# Editing a minibinder against a Burkholderia HEAT repeat protein

An arginine stands at one end of the binding site on this HEAT repeat domain-containing protein from Burkholderia. An aspartate lies one helical turn away, so a side chain approaching the pair meets both positive and negative charge. The binder is an 83-residue minibinder. All structures and binding outcomes described here are computed predictions, not measurements.

Target sequence: MELEMLLDEVKRSVKSRSKKSVQAALTALDDCQLLENNIDPRIFDMYVWLLSDPNAISVPGIDKVFVNFTGDIQKYSGGQISKIISTIDENRVYYKSQILRMAAADFVARNGEVTESFDVLKRWAVADDDISREMARVGLGILLAGSRVRDIKMREKAATLKDSLMQK

Starting binder sequence: GEEYIEAFKFLFEGILYDVEVYRDGKNLVVYIRETTKPPEPENILELRIIYDGDETFLEFNDVYYFELALNVYFEVQRRLEAR

In silico complex, binder last:
């Protein structure tokens, strides 16, 4: 099956809202990338669309798709990683699945430039909505548990922000 | 209490884990430990899979290991659906 036909099938499956059709199309899309060292730009654009479209985000199983396509981070350029982070930042209010929100927060906390990760998580920590604050709590926890933040002042700021979220 | 369901080995990022799945009412409790580490509490990641209506929530005791926990969750669901 040509890639363009497969990408069209993914979009049609999402629009149909058939769980079976969506899972089959997304599995086929994942299989196209199984042996590749780099992400085809058209497949990358499809993944970004899946994280940006309110209808796609609400499809059962989208959390597993996100985890699968981001789990092989070495296939992405720095620019592509930044695009995923900004896509999450722009669309997180549509992420109804707690699992999707946690996976997205994890991605932001572990990937890209550490200052970018911190700046995004800091903005979420002070936001008015529960989704942003939940994602900040998870992401700051992951960021602090790792070693990416070497700057003691940044680490202290991250810890203070996380503590403020634990107080509710 | 908790009712034993299944145990299996799980390879993740080059490390082999022992996974044990229990049922606790409507929910599942999953214990995850590196096979080579002793079964002390500090070596055990606890993952709770909470079903609330149509929503599924994950709770775990160490957010640093979220990716491991999430991949174990998907494997548990695959195994349970196959039963």
């Amino acid at each position: 099956m040509e890639l363009e036909m497969l990408l069209d099938e993914v979009k049609r499956s999402v629009k149909s809202r058939s769980k079976k059709s969506v899972q089959a199309a997304l599995t086929a899309l994942d299989d196209c990338q199984l042996l590749e060292n780099n992400i085809d730009p058209r497949i990358f654009d499809m993944y970004v669309w899946l994280l940006s479209d309110p209808n796609a985000i609400s499809v059962p199983g989208i959390d597993k798709v996100f985890v699968n396509f981001t789990g092989d981070i070495q296939k992405y350029s720095g620019g592509q990683i930044s695009k995923i982070i900004s896509t999450i930042d722009e669309n997180r209010v549509y992420y109804k699945s707690q699992i999707l929100r946690m996976a997205a927060a994890d991605f932001v906390a572990r990937n890209g430039e550490v200052t970018e990760s911190f700046d995004v998580l800091k903005r979420w920590a002070v936001a008015d909505d529960d989704i942003s604050r939940e994602m900040a709590r998870v992401g700051l926890g992951i960021l602090l548990a790792g070693s990416r933040v070497r700057d003691i002042k940044m680490r202290e700021k991250a810890a203070t922000l996380k503590d403020s979220l634990m107080q509710k | 209490g908790e009712e034993y369901i299944e145990a299996f080995k799980f390879l993740f990022e080059g490390i082999l884990y022992d996974v044990e799945v229990y049922r606790d009412g409507k929910n599942l409790v999953v214990y995850i430990r590196e096979t080579t580490k002793p079964p002390e509490p500090e070596n055990i990641l606890e993952l709770r899979i909470i079903y609330d209506g149509d929503e599924t929530f994950l709770e775990f005791n160490d957010v640093y290991y979220f990716e491991l926990a999430l991949n174990v969750y998907f494997e548990v669901q695959r195994r349970l659906e196959a039963r």

The binder's fifth strand runs past target Q98, I99 and M102. The following loop reaches the arginine, target R110, and the binder's helix extends from there and the aspartate, target D106, toward target D63, K64 and V67. Each variant is made from and compared with the working design, meaning the best design so far.

## 1. F66H/L70F

Both edits fall in the binder's helix, where F66 rests against target M102, A103 and D106, and L70 against target V67. The variant's predicted grip on the target is far looser than before.

It cannot be placed reliably on the target, so its contacts are unknown. Histidine may be too polar for this largely nonpolar patch, or phenylalanine too bulky to replace leucine. The starting sequence remains the working design.

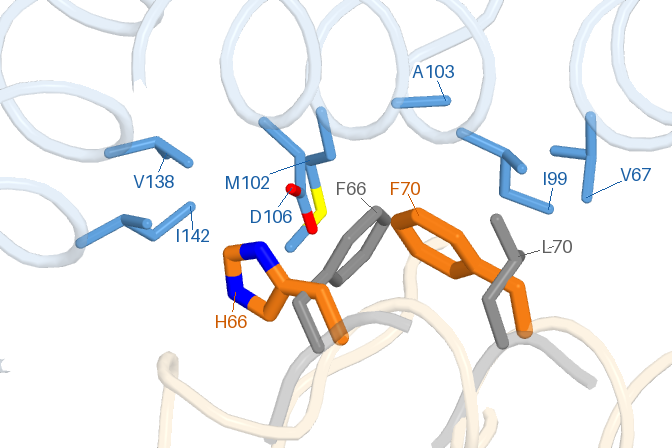
F66H/L70F is shown with target V67, I99, M102, A103, D106, V138 and I142, with old side chains gray, new ones orange and target residues blue. These views use one predicted model apiece and draw its polar contacts as dashes; some don't hold up in repeat predictions, and the text doesn't count them.

## 2. F60K/Y64Q

Binder F60, on the strand, touches target M102. Binder Y64, in the loop, lies against target A145 and G146 and hydrogen-bonds through its backbone to target R110. Introduced into the working design, F60K/Y64Q produces a large loss in predicted binding.

No dependable bound structure emerges. Exchanging aromatic rings for flexible polar chains could cost nonpolar contact or unsettle the binder's fold, but neither edit can be singled out. Both are dropped.

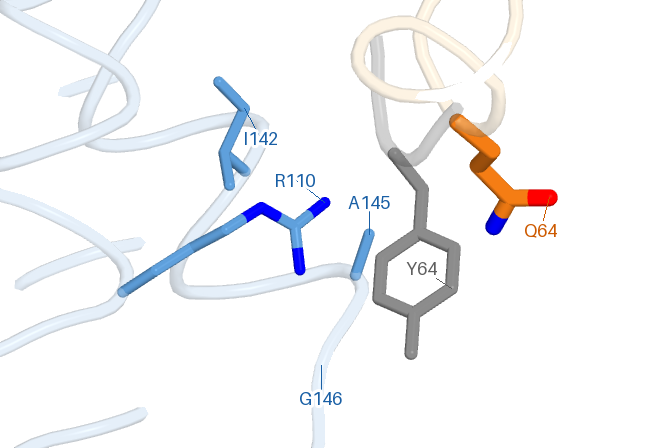
Y64Q is shown with target R110, I142, A145 and G146.

## 3. F74M

On the binder's helix, F74 lies against target D63, K64 and V67. As a result of F74M, predicted affinity falls.

The variant's position on the target is uncertain. Methionine is still hydrophobic, so the loss suggests that this spot prefers a broad, rigid ring to a flexible chain. The edit is not kept.

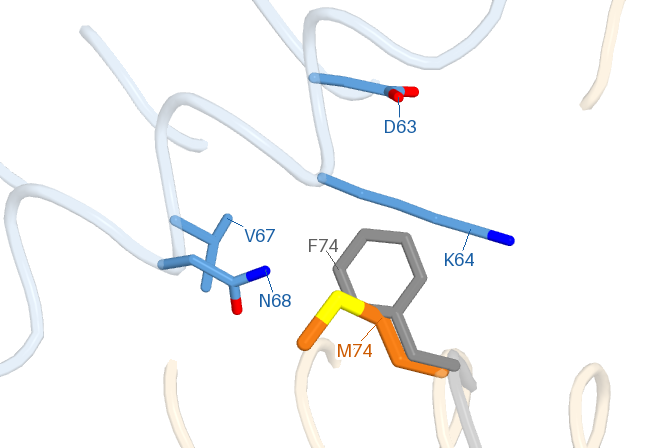
F74M is shown with target D63, K64, V67 and N68.

## 4. L58E/F60N

The binder's strand receives L58E/F60N. Its L58 touches target I99 and makes a backbone hydrogen bond to target Q98, while its F60 meets target M102. The computed outcome for binding is a decline.

The new contacts cannot be read with confidence. A carboxylate beside target I99 would plausibly be costly to strip of water, although the asparagine may also contribute. The working design is unchanged.

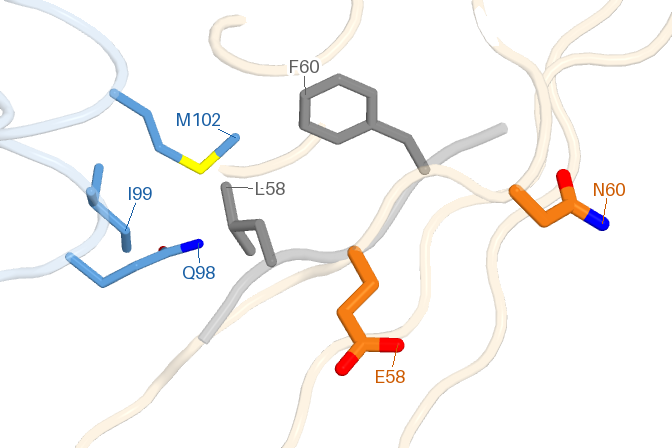
L58E/F60N is overlaid on the earlier design's pose, with target Q98, I99 and M102.

## 5. F74Y

This edit adds a hydroxyl to binder F74, the ring beside target D63, K64 and V67. The variant's modelled grip is tighter than before.

Binder Y74 still lies against target K64 and V67, and now hydrogen-bonds to target D63 and the backbone of K64. Tyrosine probably suits this mixed surface because it keeps the ring that methionine lacks while offering a partner to nearby polar groups. F74Y enters the working design.

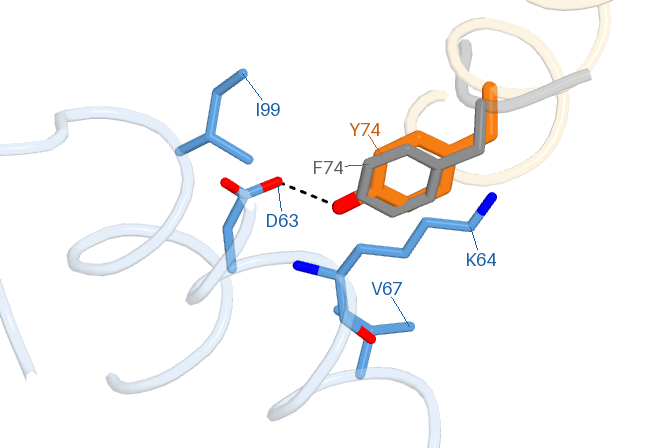
F74Y is shown with target D63, K64, V67 and I99.

## 6. L58F

Binder L58 contacts target I99 and bonds through its backbone to target Q98. Placed in the working design, L58F produces a loss in predicted binding.

Binder F58 keeps both interactions, so the contacts do not explain the result. A flat, larger ring may simply fit less comfortably than branched leucine, which stays.

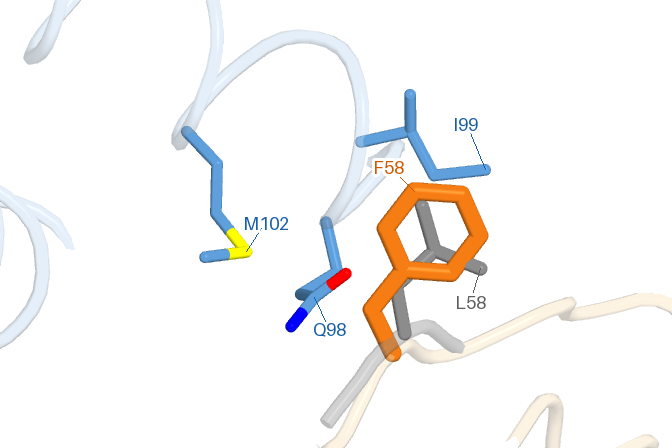
L58F is shown with target Q98, I99 and M102.

## 7. V63F/F66K

In the binder's loop, V63 touches target G141 and I142; in its helix, F66 covers target M102, A103 and D106. With V63F/F66K, much of the predicted affinity is lost.

The modelling finds no trustworthy arrangement of the complex. Lysine may bury a charge against nonpolar side chains, and the enlarged loop residue may crowd the target. Both variants that replace binder F66 fare very poorly, which hints that its ring matters, though each carries a second edit. This pair is discarded.

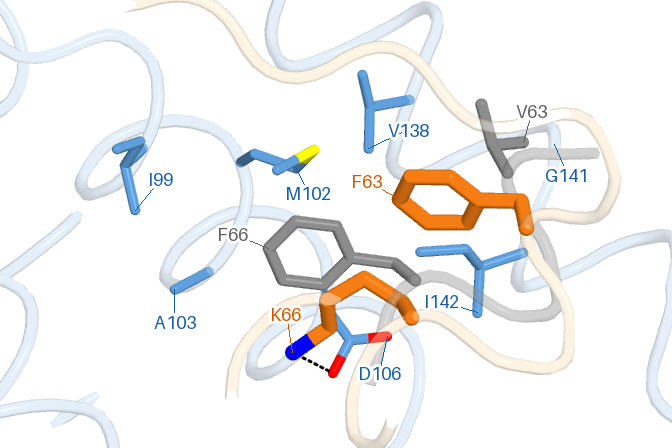
V63F/F66K is shown with target I99, M102, A103, D106, V138, G141 and I142.

## 8. L58H

Histidine replaces binder L58, the strand residue beside target Q98 and I99. The expected outcome for binding is a steep decline.

The binder has no well-defined placement. Histidine combines a ring shape with polarity, and both may be unwelcome against target I99. Together with the phenylalanine and glutamate variants, this suggests a preference for a nonpolar, aliphatic side chain. Leucine is retained.

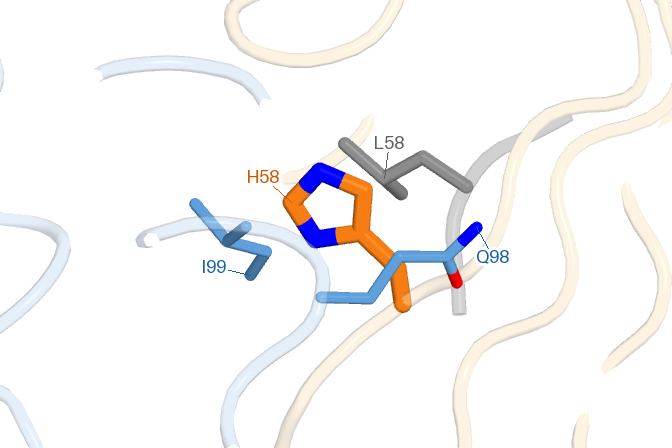
L58H is shown with target Q98 and I99.

## 9. E59Y/Q77E

Neither E59 on the binder's strand nor Q77 on its helix makes a consistent contact with the target. The E59Y/Q77E variant is predicted to grip more tightly than before.

Binder Y59 only grazes target Q98, and binder E77 has no lasting partner, so direct contacts offer little explanation. Moving a negative charge toward the lysine-rich end of the site might help at longer range, but the edits are not tested separately. Both are carried forward.

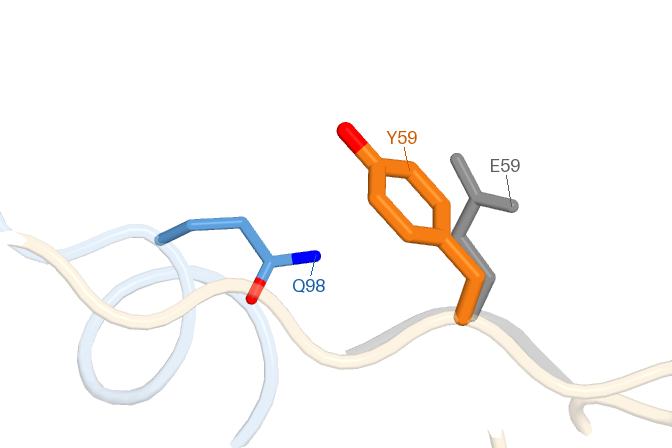
E59Y is shown with target Q98.

## 10. E67R

Binder E67, on the helix, touches both members of the target's charged pair, forming a salt bridge with R110 while sitting near the like charge of D106. In the working design, E67R produces essentially no net change in computed binding.

Binder R67 touches the same residues, but the salt bridge is gone and its like-charged neighbor is now target R110. Reversing the charge seems to trade one repulsion for another. The edit is not adopted.

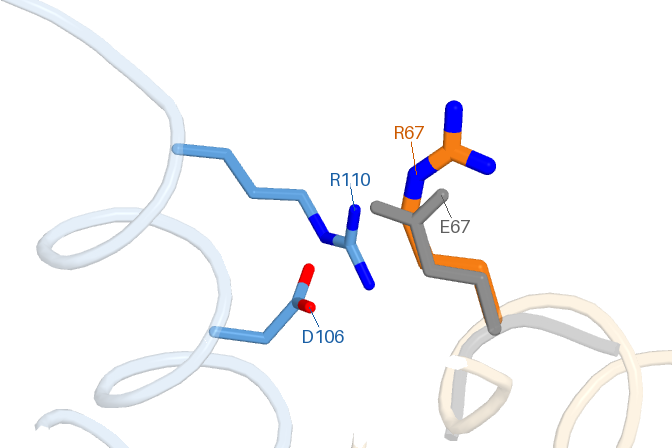
E67R is shown with target D106 and R110.

## 11. E67H/Y73L

Along the binder's helix, E67 faces target D106 and R110, and Y73 leans on target I99. As a result of E67H/Y73L, modelled affinity drops.

Binder H67 hydrogen-bonds to target D106 and touches R110 without a salt bridge, while binder L73 scarcely reaches target I99. Either an awkward fit of the rigid histidine or the reduced contact of leucine could be responsible. Neither edit is kept.

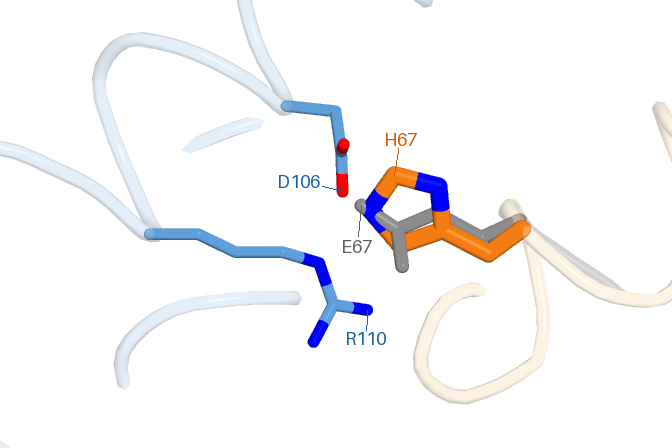
E67H is shown with target D106 and R110.

## 12. L70Q

Glutamine takes the place of binder L70, which sits on the helix against target V67. The predicted outcome is a large decline in binding.

The bound arrangement is too uncertain to inspect. Glutamine is close to leucine in size, so polarity is the likelier problem: an amide buried against valine gives up water and gains no hydrogen bond from that side chain. The working design keeps L70.

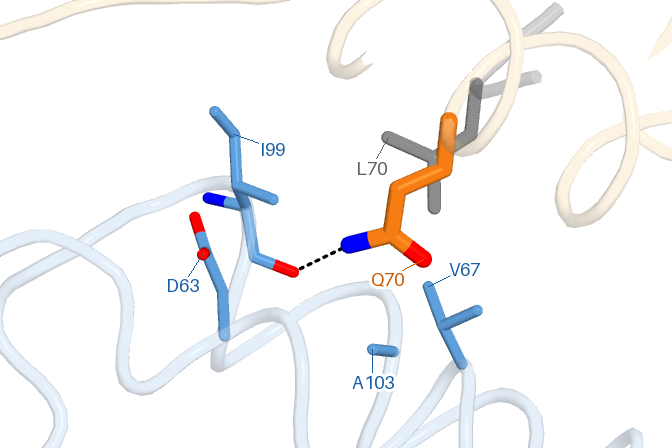
L70Q is shown with target D63, V67, I99 and A103.

## 13. Y73L

Binder Y73, which rests on target I99, now changes to leucine on its own. The variant's computed grip is about as tight as before.

Binder L73 only brushes target I99. Elsewhere, binder Y74 renews its contact with target V67 and binder E77 gains a salt bridge to target K19, perhaps compensating. This points to E67H, alone or in combination, as the likely source of the loss in variant 11. Y73L is not carried forward.

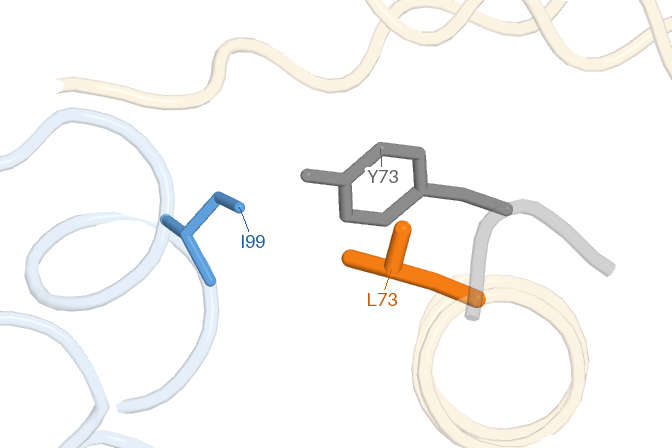
Y73L is shown with target I99.

## 14. E67Q

This edit neutralizes binder E67, which pairs with target R110 but lies close to the negative target D106. Introduced into the working design, E67Q produces a gain in predicted binding.

Binder Q67 touches both residues and hydrogen-bonds to target D106. Binder Y73 gains a hydrogen bond to target K19, binder Y74 picks up contact with target Q23 and V67, and binder V63 leaves target G141.

A neutral amide plausibly avoids the repulsion that either charge meets here. Histidine also bonds to target D106 without a gain in its variant, so glutamine's reach and flexibility probably matter too. E67Q joins the working design.

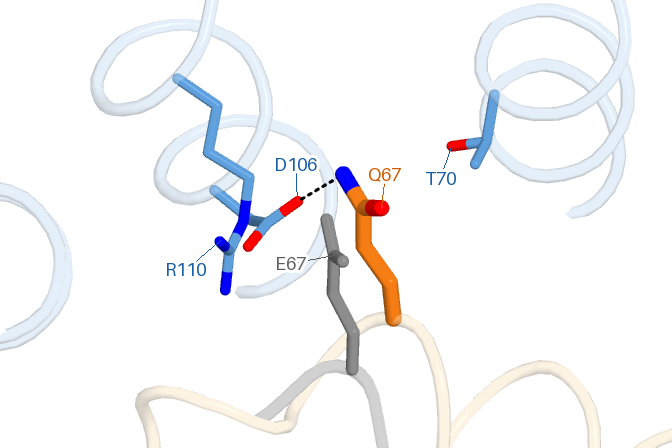
E67Q is shown with target T70, D106 and R110.

## 15. F60V

On the binder's strand, F60 lies against target M102. As a result of F60V, predicted affinity rises.

Binder V60 has no persistent target contact. Meanwhile, binder Y64 gains contact with target I142, and binder F66 loses contact with target D106. The benefit may be indirect: valine favors strands, stays nonpolar unlike the lysine and asparagine tried here, and may leave room for the loop to settle. F60V is kept.

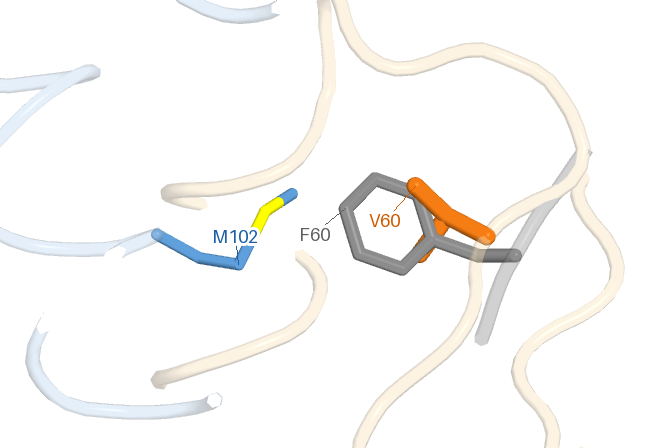
F60V is shown with target M102.

## 16. N71Y

Tyrosine replaces binder N71, a helix residue touching target V67. The computed outcome for binding is no appreciable change.

Binder Y71 still touches target V67, and binder V63 regains target G141. However, binder F12 loses contact with target T70, binder Y64 leaves target I142, and binder Y73 loses its hydrogen bond to target K19. The larger side chain appears to rearrange the interface without net benefit, and the edit is left out.

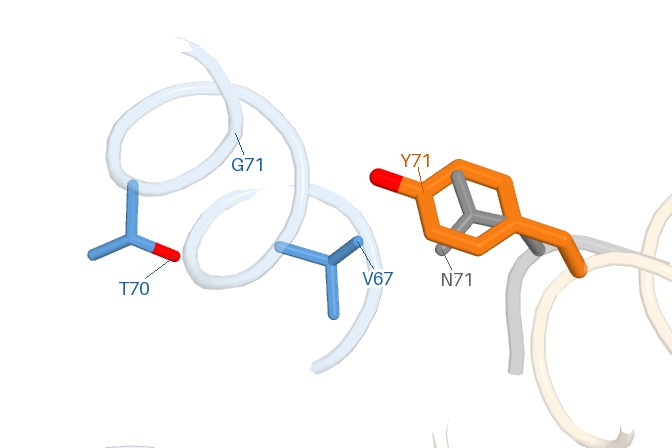
N71Y is shown with target V67, T70 and G71.

## The resulting design

The best design overall is variant 15, which carries E59Y/F60V/E67Q/F74Y/Q77E. It is predicted to bind far better than the starting design, and its interface is modelled with confidence.

Final binder sequence: GEEYIEAFKFLFEGILYDVEVYRDGKNLVVYIRETTKPPEPENILELRIIYDGDETFLYVNDVYYFQLALNVYYEVERRLEAR

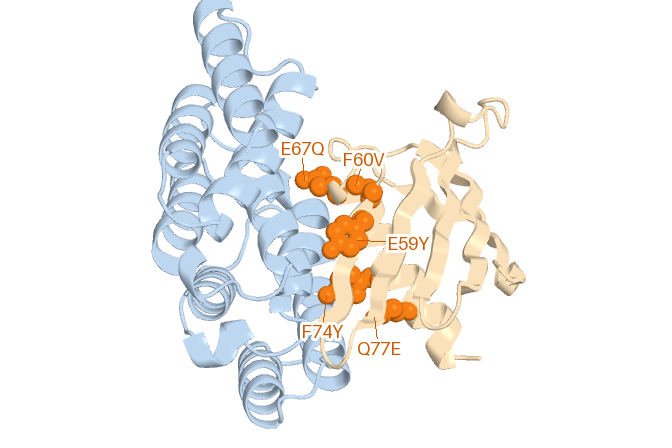
The whole final complex is shown with the target pale blue, the binder pale orange and the side chains that differ from the start as orange spheres.

## What this target wants from a binder

The predictions favor a nonpolar center: binder L58 against target I99, binder L70 against target V67 and, on less direct evidence, binder F66 over target M102 and A103. Backbone hydrogen bonds from binder L58 to target Q98 and from binder Y64 to target R110 flank this center. At binder position 60, valine is preferred to phenylalanine even though it gives up direct contact.

Around the center, they favor matched polar groups. Binder position 67 does best with a neutral, flexible amide facing target D106 and R110, and position 74 with a ring whose hydroxyl can reach target D63. Binder E77 and E81 form modelled salt bridges with target K19 and K20, respectively, although their individual value is untested. Binder positions 71 and 73 tolerate the single edits tried.

The predictions argue against polar side chains at binder positions 58 and 70, a ring at 58, and giving up the ring at 74 or, probably, at 66. At binder position 67, they favor glutamine over a charge of either sign.